Reading a nanobody interface on a phage tail assembly protein

The starting design is a nanobody that rests against a mostly helical face of a phage tail assembly protein from Alcaligenes.

Target sequence: MKDETIQKQTPVTTQPGQVELDTPIKRGADVITHVQLRKPKSGELRGLNLANLANLDVSSLIKLIPRISQPALVEQEVANLDPADLTALGVEVATFLAPKKLQQDFQ

Starting nanobody: QVQLQESGGGLVEAGGSLRLSCLGSGLDFLLYIMGWFRQAPGKEREFVASISMNGRNINYADSVKGRFTISRDNAKNTVYLQMSSLKPEDTAVYYCAGQRLFEPRVWGQGTQVTVSS

A model of the two together, with the target as the first chain:
Amino acid sequence: MKDETIQKQTPVTTQPGQVELDTPIKRGADVITHVQLRKPKSGELRGLNLANLANLDVSSLIKLIPRISQPALVEQEVANLDPADLTALGVEVATFLAPKKLQQDFQ
Amino acid sequence: QVQLQESGGGLVEAGGSLRLSCLGSGLDFLLYIMGWFRQAPGKEREFVASISMNGRNINYADSVKGRFTISRDNAKNTVYLQMSSLKPEDTAVYYCAGQRLFEPRVWGQGTQVTVSS
């Protein structure tokens, strides 16, 4: 076998706001492999600093992700995520914070 | 703040293909919306393509839709522009650009693409 892995560049298989975890979360017999984030409402951002969220501030992400995740995670689960998974979730959050105008203003 | 360096430009015949790369330096590359712009001699710089931080929101100028594909690899700090079915009117200096929230836009130095008939 010359190439045991032919999935070097697989298509994106997740929905917008969805992250496939590198390290699934175990809840007893259940295993969470995917986390869906929704766009937060402004009230759900209360007490959080937008610049810190945009910069992937860990403390801010630990507080926000439980409010907007499906399945709903608890802070302990977010705090125990593999750092790569926290980063992937943080990028989805930062993407939600970037208004459409920001990308459209590239013109 | 990220610094951007384009590569992959060159001379290619009409109908041909070329892949541009833009390497970003900096720990915060993954927080940038990335894009490609181009400027032909005597013309204003124009938008070509953009891609969101997570790679899911992609936009193209009408003139390149169906022929050009933007992609990014955040693990490699790189954004790509795959150009196919090239036309002489695609001849330009191609610039990589990045934008993150609360920061000014950053630009690469550009790479020349020349499409001969």

Numbering runs sequentially along each chain, with no antibody scheme. The binder's CDR1 and CDR3 loops reach the target around Asn55 and Leu102, CDR2 lies along target Glu92, Thr95 and Gln103, and framework Phe37 and Phe47 meet the target's C-terminal end. Nothing here is measured in a lab: the structures are computed, and so is every outcome. Each step changes binder residues in the template, the best design so far.

Q: What do Ser50Arg, Arg56His and Gly98Thr do together? In CDR2, Ser50 hydrogen-bonds to target Gln103, while Arg56 forms a salt bridge with target Glu92 and bonds to the loop around Thr14. Gly98 in CDR3 grazes target Phe106.

A: They are predicted to be severely damaging, and the complex cannot be placed reliably. Arginine may be too long for the space beside target Phe106, though no change is tested alone.

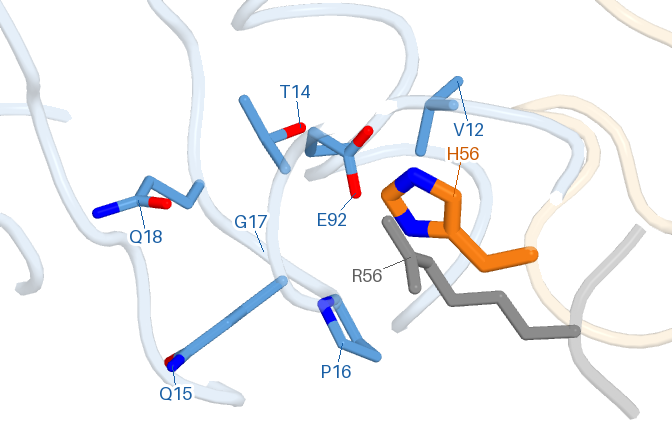
Arg56His near target Thr14, Pro16 and Glu92, with the old side chain gray, the new one orange and target residues blue. Here and below, any dashes link polar atoms that lie close in one sampled model; some don't hold up in repeat predictions, and the text doesn't count them.

Q: How about Asn54Tyr with Leu101Gly? Asn54 in CDR2 hydrogen-bonds to target Glu92 and touches Thr95, and Leu101 in CDR3 rests on target Leu97.

A: The pair comes out far behind in the prediction, with no dependable pose. Tyrosine might crowd the target helix, or glycine might loosen CDR3.

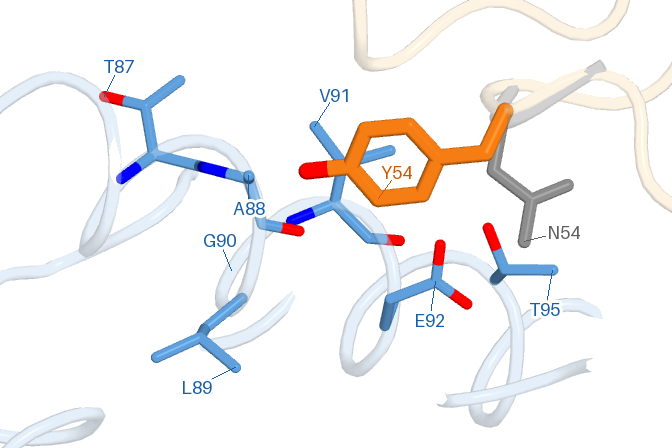
Asn54Tyr, laid onto the earlier design's pose, near target Val91, Glu92 and Thr95.

Q: What follows from Leu30Tyr, Gly35Ile and Leu101Met? In CDR1, Leu30 touches target Val91 and Gly35 skims Phe106, while Leu101 meets target Leu97.

A: These are predicted to be tolerated, with no real gain. Tyr30 adds target Leu56 and Thr87, Ile35 presses on Phe106, and Met101 moves to Ala54 and Ala98. Hydrogen bonds from binder Ser50 and Asn57 to target Gln103 are lost, perhaps offsetting the added packing. The template stays.

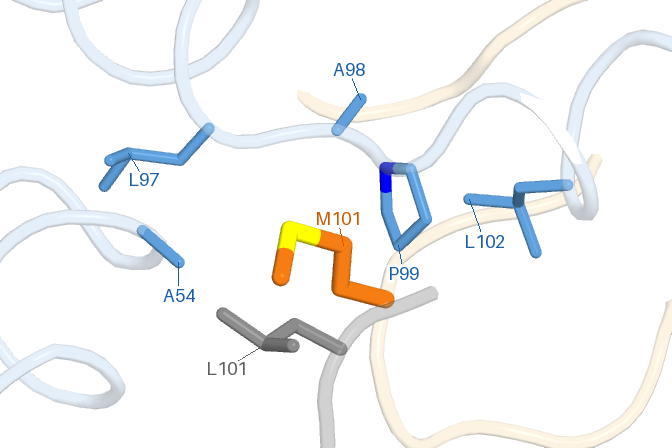
Leu101Met among target Ala54, Leu97 and Ala98.

Q: Where do Arg56Val and Leu101Ala lead? Arg56 holds target Glu92 and the Thr14 loop, and Leu101 lies against target Leu97.

A: The design comes out level in the prediction and is not kept. Val56 retains only target Pro16, and Ala101 just brushes Leu102. Arg56's polar network therefore seems dispensable here, perhaps because water competes well for such bonds.

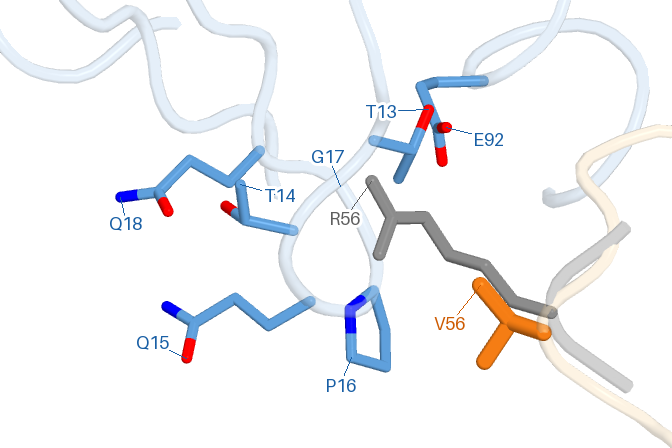
Arg56Val beside target Thr14, Pro16 and Glu92.

Q: And Ile33Tyr with Ser50Gly? Ile33 in CDR1 sits against target Leu102, Gln103 and Phe106, and Ser50 touches the last two.

A: Predicted binding is about unchanged, so the template stands. Tyr33 extends to target Ala98, while Gly50 lets go. Binder Asn59 gains a hydrogen bond to target Gln103 as Asn57 loses one, suggesting an even trade.

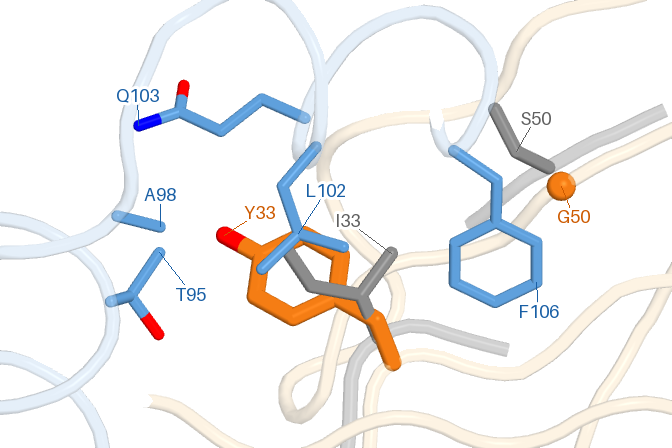
Ile33Tyr and Ser50Gly near target Ala98, Leu102, Gln103 and Phe106.

Q: What happens with Leu31Phe, Ser50Arg and Arg56Ser? Leu31 in CDR1 leans on target Asn55 and Leu56, Ser50 bonds to Gln103, and Arg56 pairs with Glu92.

A: The trio is predicted to impair binding greatly, leaving the pose uncertain. Ser50Arg has now appeared in two collapses, whereas giving up Arg56 can be tolerated. Crowding at 50 is plausible, but Phe31 may contribute too.

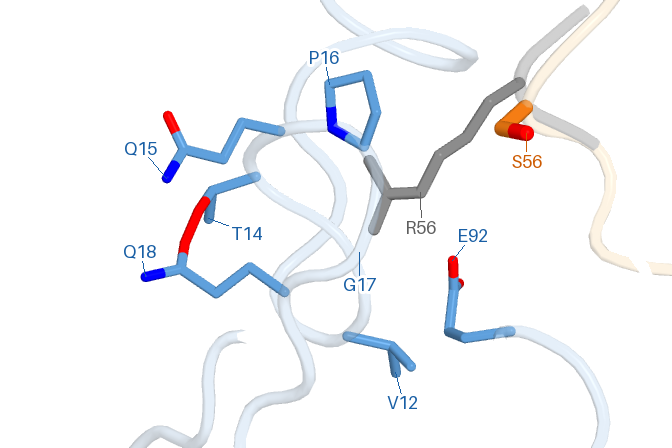
Arg56Ser near target Thr14, Pro16 and Glu92.

Q: How do Leu31Tyr and Gln99Met fare? Leu31 contacts target Asn55 and Leu56, and Gln99 in CDR3 contacts target Leu102 and Phe106.

A: They come out behind in the prediction. Both keep their partners, Tyr31 adding a hydrogen bond to the target's Asn55 backbone and Met99 reaching Asp105. Binder Asn57 loses its backbone bond to target Gln103, but that also happens in tolerated designs, so the contacts leave the drop unexplained.

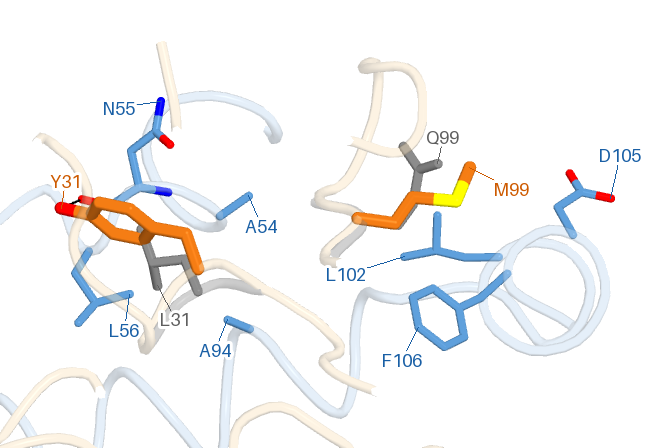
Leu31Tyr and Gln99Met with target Asn55, Leu56, Leu102 and Phe106.

Q: What does Ser52Trp do alone? This CDR2 serine only grazes target Gln103.

A: It is predicted to be tolerated, without displacing the template. The large ring covers target Thr95, Ala98 and Gln103, but binder Ile33 and Ser50 lose contacts with Gln103, and Met53 leaves Thr95. Tryptophan seems to fit at its neighbors' expense.

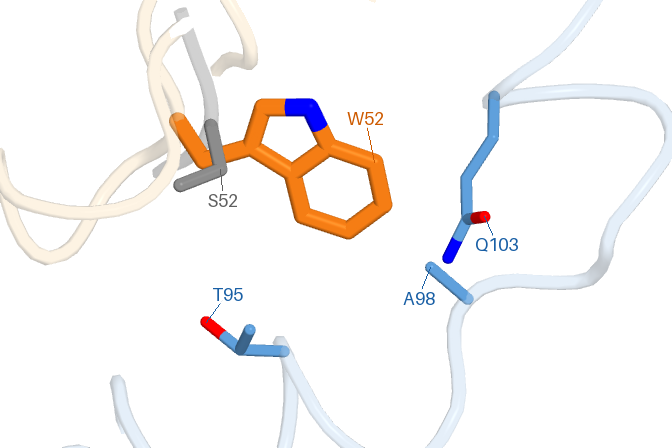
Ser52Trp beside target Thr95, Ala98 and Gln103.

Q: What about Leu101Val, shortening the side chain that meets target Leu97?

A: The prediction hardly moves, and the template stays. Valine settles on target Ala98 instead, apparently exchanging one modest nonpolar contact for another.

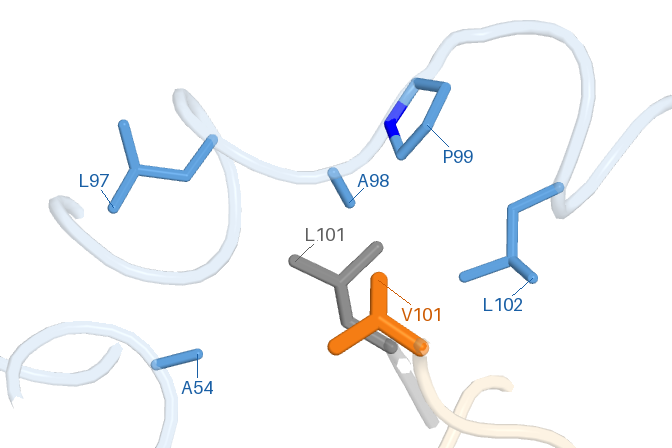
Leu101Val near target Leu97 and Ala98.

Q: And Leu101Arg, putting a charge in place of that same contact with target Leu97?

A: This is predicted to be advantageous and becomes the template. Arg101 hydrogen-bonds to the backbone of target Leu97 and lies against Pro99. Backbone carbonyls near a helix end often lack partners, which may suit arginine's long reach and hydrogen-bond donors.

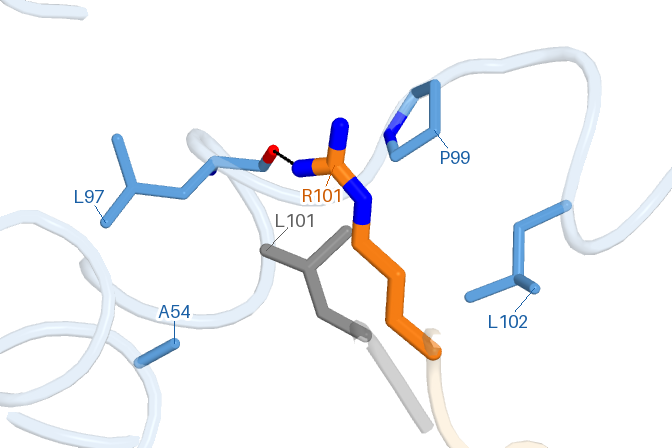
Leu101Arg near target Leu97 and Pro99.

Q: What does Tyr32Phe do at a CDR1 position with no lasting target contact?

A: The change is predicted to be neutral and is not kept. Phenylalanine also stays clear of the target, so the missing hydroxyl probably matters little in this pose.

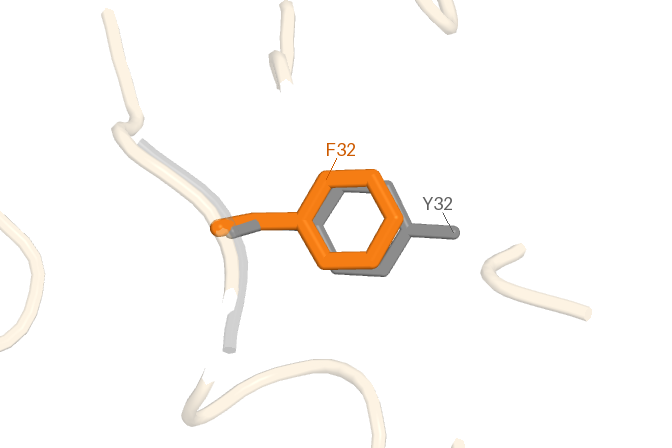
Tyr32Phe, with no target residue close enough to be drawn.

Q: How do Tyr32Phe, Ser52Trp and Gly55Leu combine? Tyr32 and CDR2's Gly55 stand clear of the target, and Ser52 skims target Gln103.

A: The combination is predicted to be very damaging, and no trustworthy pose emerges. The first two changes are each tolerated separately, so suspicion falls on Leu55 or on how the changes interact.

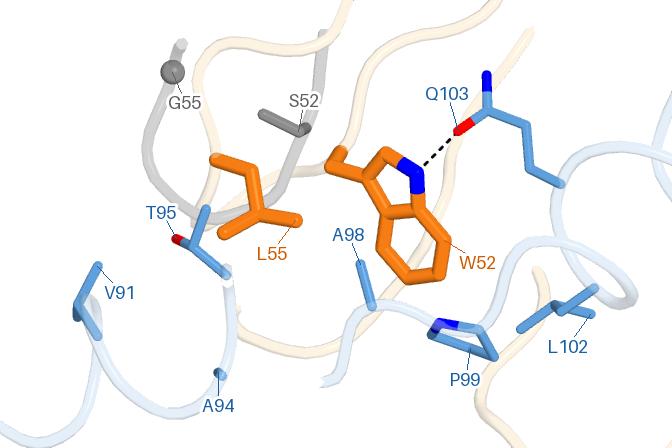
Ser52Trp and Gly55Leu near target Thr95, Ala98 and Gln103.

Q: What comes of Leu31Phe with Arg101Tyr? Leu31 touches target Asn55 and Leu56, and Arg101 bonds to the target's Leu97 backbone.

A: This design falls far behind in the prediction. Phe31 adds target Ala54, while Tyr101 rests on Pro99 and Leu102 without the backbone bond. That loss may matter, but every design with a ring at 31 has also dropped, hinting at a poor fit there.

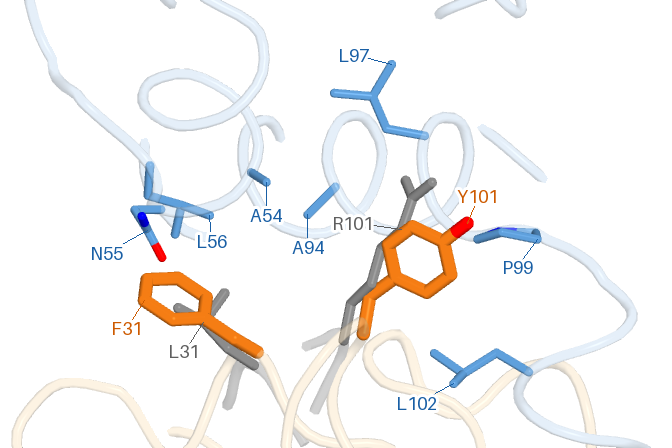
Leu31Phe and Arg101Tyr among target Ala54, Asn55, Pro99 and Leu102.

Q: What about Gly55Ile and Arg100Leu? Gly55 has no steady partner, and Arg100 in CDR3 hydrogen-bonds to target Asn55.

A: They are predicted to improve binding, and both enter the template. Ile55 reaches target Gln9 and Val12, while Leu100 makes no lasting contact. Binder Arg101 leaves target Leu97 and Pro99 to bond with Asn55 and the Ala54 backbone. The gain could come from the new packing or from this rearrangement.

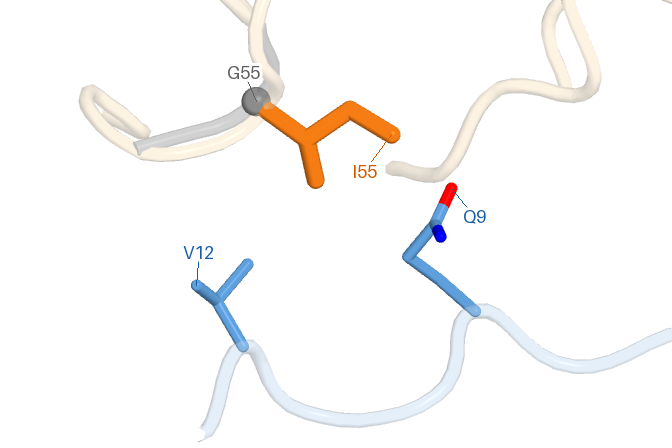
Gly55Ile beside target Gln9 and Val12.

Q: What do Tyr32Phe, Ser52Trp and Arg101Val do in this template? Tyr32 is away from the target, Ser52 brushes target Gln103, and Arg101 bonds to target Ala54 and Asn55.

A: They come out ahead in the prediction, and all three are carried forward. The pose shifts. Phe32 now lies on target Ala94, Thr95, Ala98 and Leu102. Trp52 shares the last three and hydrogen-bonds to Gln103, and Val101 meets Ala54 and Leu102. Binder Met53 moves onto target Leu56 and Val91.

Small helix side chains such as alanine leave room for flat rings, so these residues probably form a joint nonpolar surface. None of the three gave a gain alone in earlier templates, which suggests that context matters.

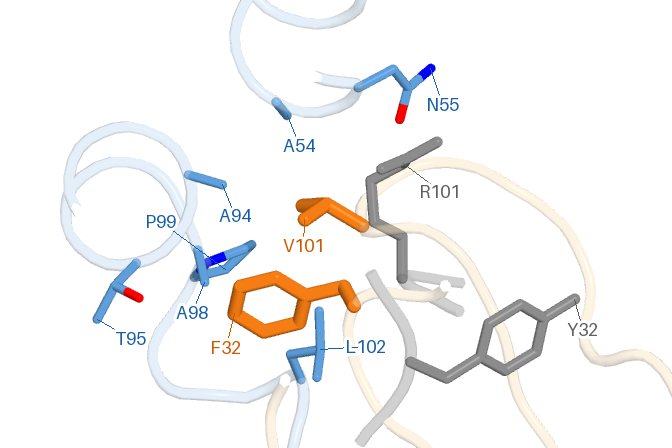
Arg101Val and Tyr32Phe with target Ala54, Ala94, Ala98 and Leu102.

Q: How do Ile55Leu and Leu100Arg fare? In the shifted pose, Ile55 has no steady partner and Leu100 touches target Asn55.

A: The pair is predicted to impair binding sharply. Leu55 grazes target Gln9 and Val12, and Arg100 regains its hydrogen bond to Asn55. These contacts do not explain so large a fall, and either change could be responsible.

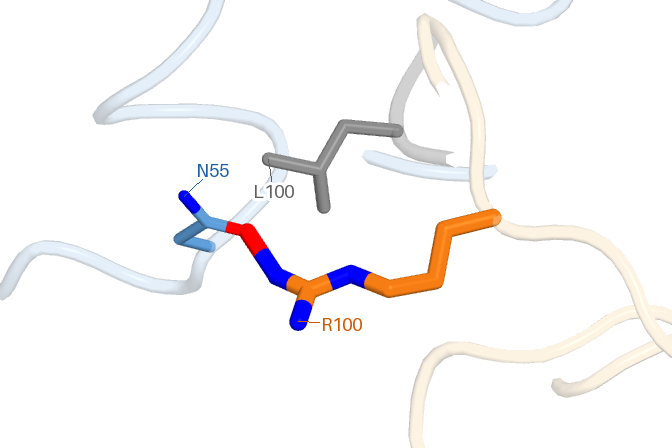
Leu100Arg beside target Asn55.

Q: What happens with Phe32Leu, Leu100Arg and Arg105Lys? Phe32 spans target Ala94, Thr95, Ala98 and Leu102, and Leu100 meets Asn55. Arg105 in CDR3 bonds to the backbone of target Asp105 and Phe106.

A: The prediction puts this design far behind. Leu32 loses target Ala98 and Leu102, Arg100 only skims Asn55 and Leu102, and Lys105 drops the bond to Phe106. Binder Ser50 and Trp52 also lose their bonds to target Gln103. Thinner packing is a plausible cause, though Arg100 recurs from the previous step.

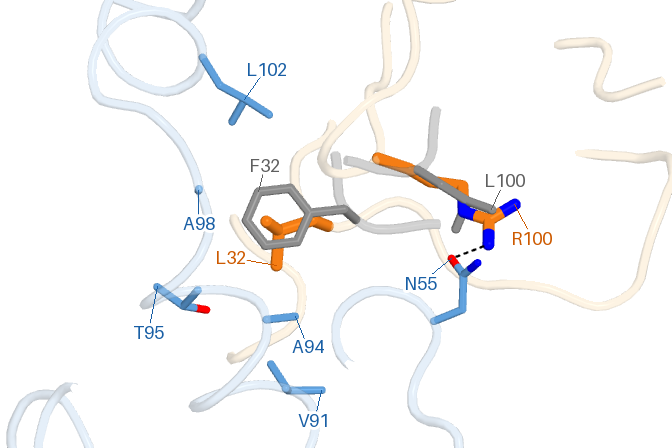
Phe32Leu and Leu100Arg near target Asn55, Ala94, Thr95 and Leu102.

The best design overall carries Tyr32Phe, Ser52Trp, Gly55Ile, Arg100Leu and Leu101Val. It comes out far ahead of the start in the prediction, with a confidently modelled interface.

Final nanobody: QVQLQESGGGLVEAGGSLRLSCLGSGLDFLLFIMGWFRQAPGKEREFVASIWMNIRNINYADSVKGRFTISRDNAKNTVYLQMSSLKPEDTAVYYCAGQLVFEPRVWGQGTQVTVSS

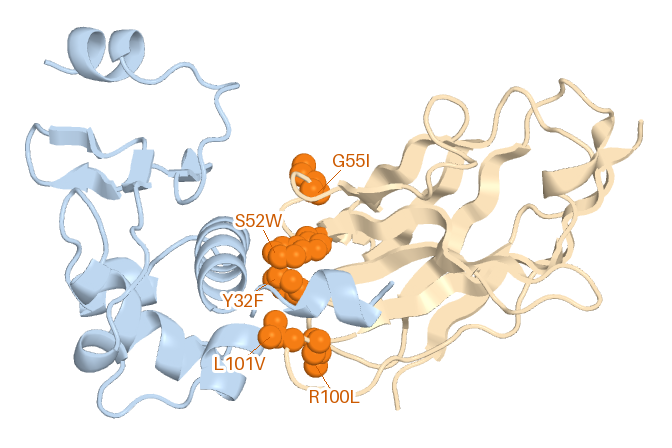
The whole final complex, with the target pale blue, the binder pale orange and side chains that differ from the start as orange spheres.

What, then, does this target want? The predictions favor broad nonpolar cover from Ala94 to Leu102, supplied together by binder Phe32 and Trp52. Target Phe106 is enclosed by binder Ile33, Phe37, Phe47, Gln99 and Arg105, while hydrophobic Met53, Val101 and Phe102 cover the surface around target Leu50, Ala54, Leu56 and Val91. Polar partners suit target Gln103 (binder Ser50, Trp52 and Asn59), Thr95 (Asn54) and the backbone near Phe106 (Arg105). Binder position 101 depends on context, with arginine favored in the early pose and valine fitting the shifted one.

The predictions also favor keeping binder Ile55 with Leu100 and a small residue at 50. They argue against arginine at 50, rings at 31, leucine at 55, and restoring Arg100 in the shifted pose, although each of these is seen only alongside other changes.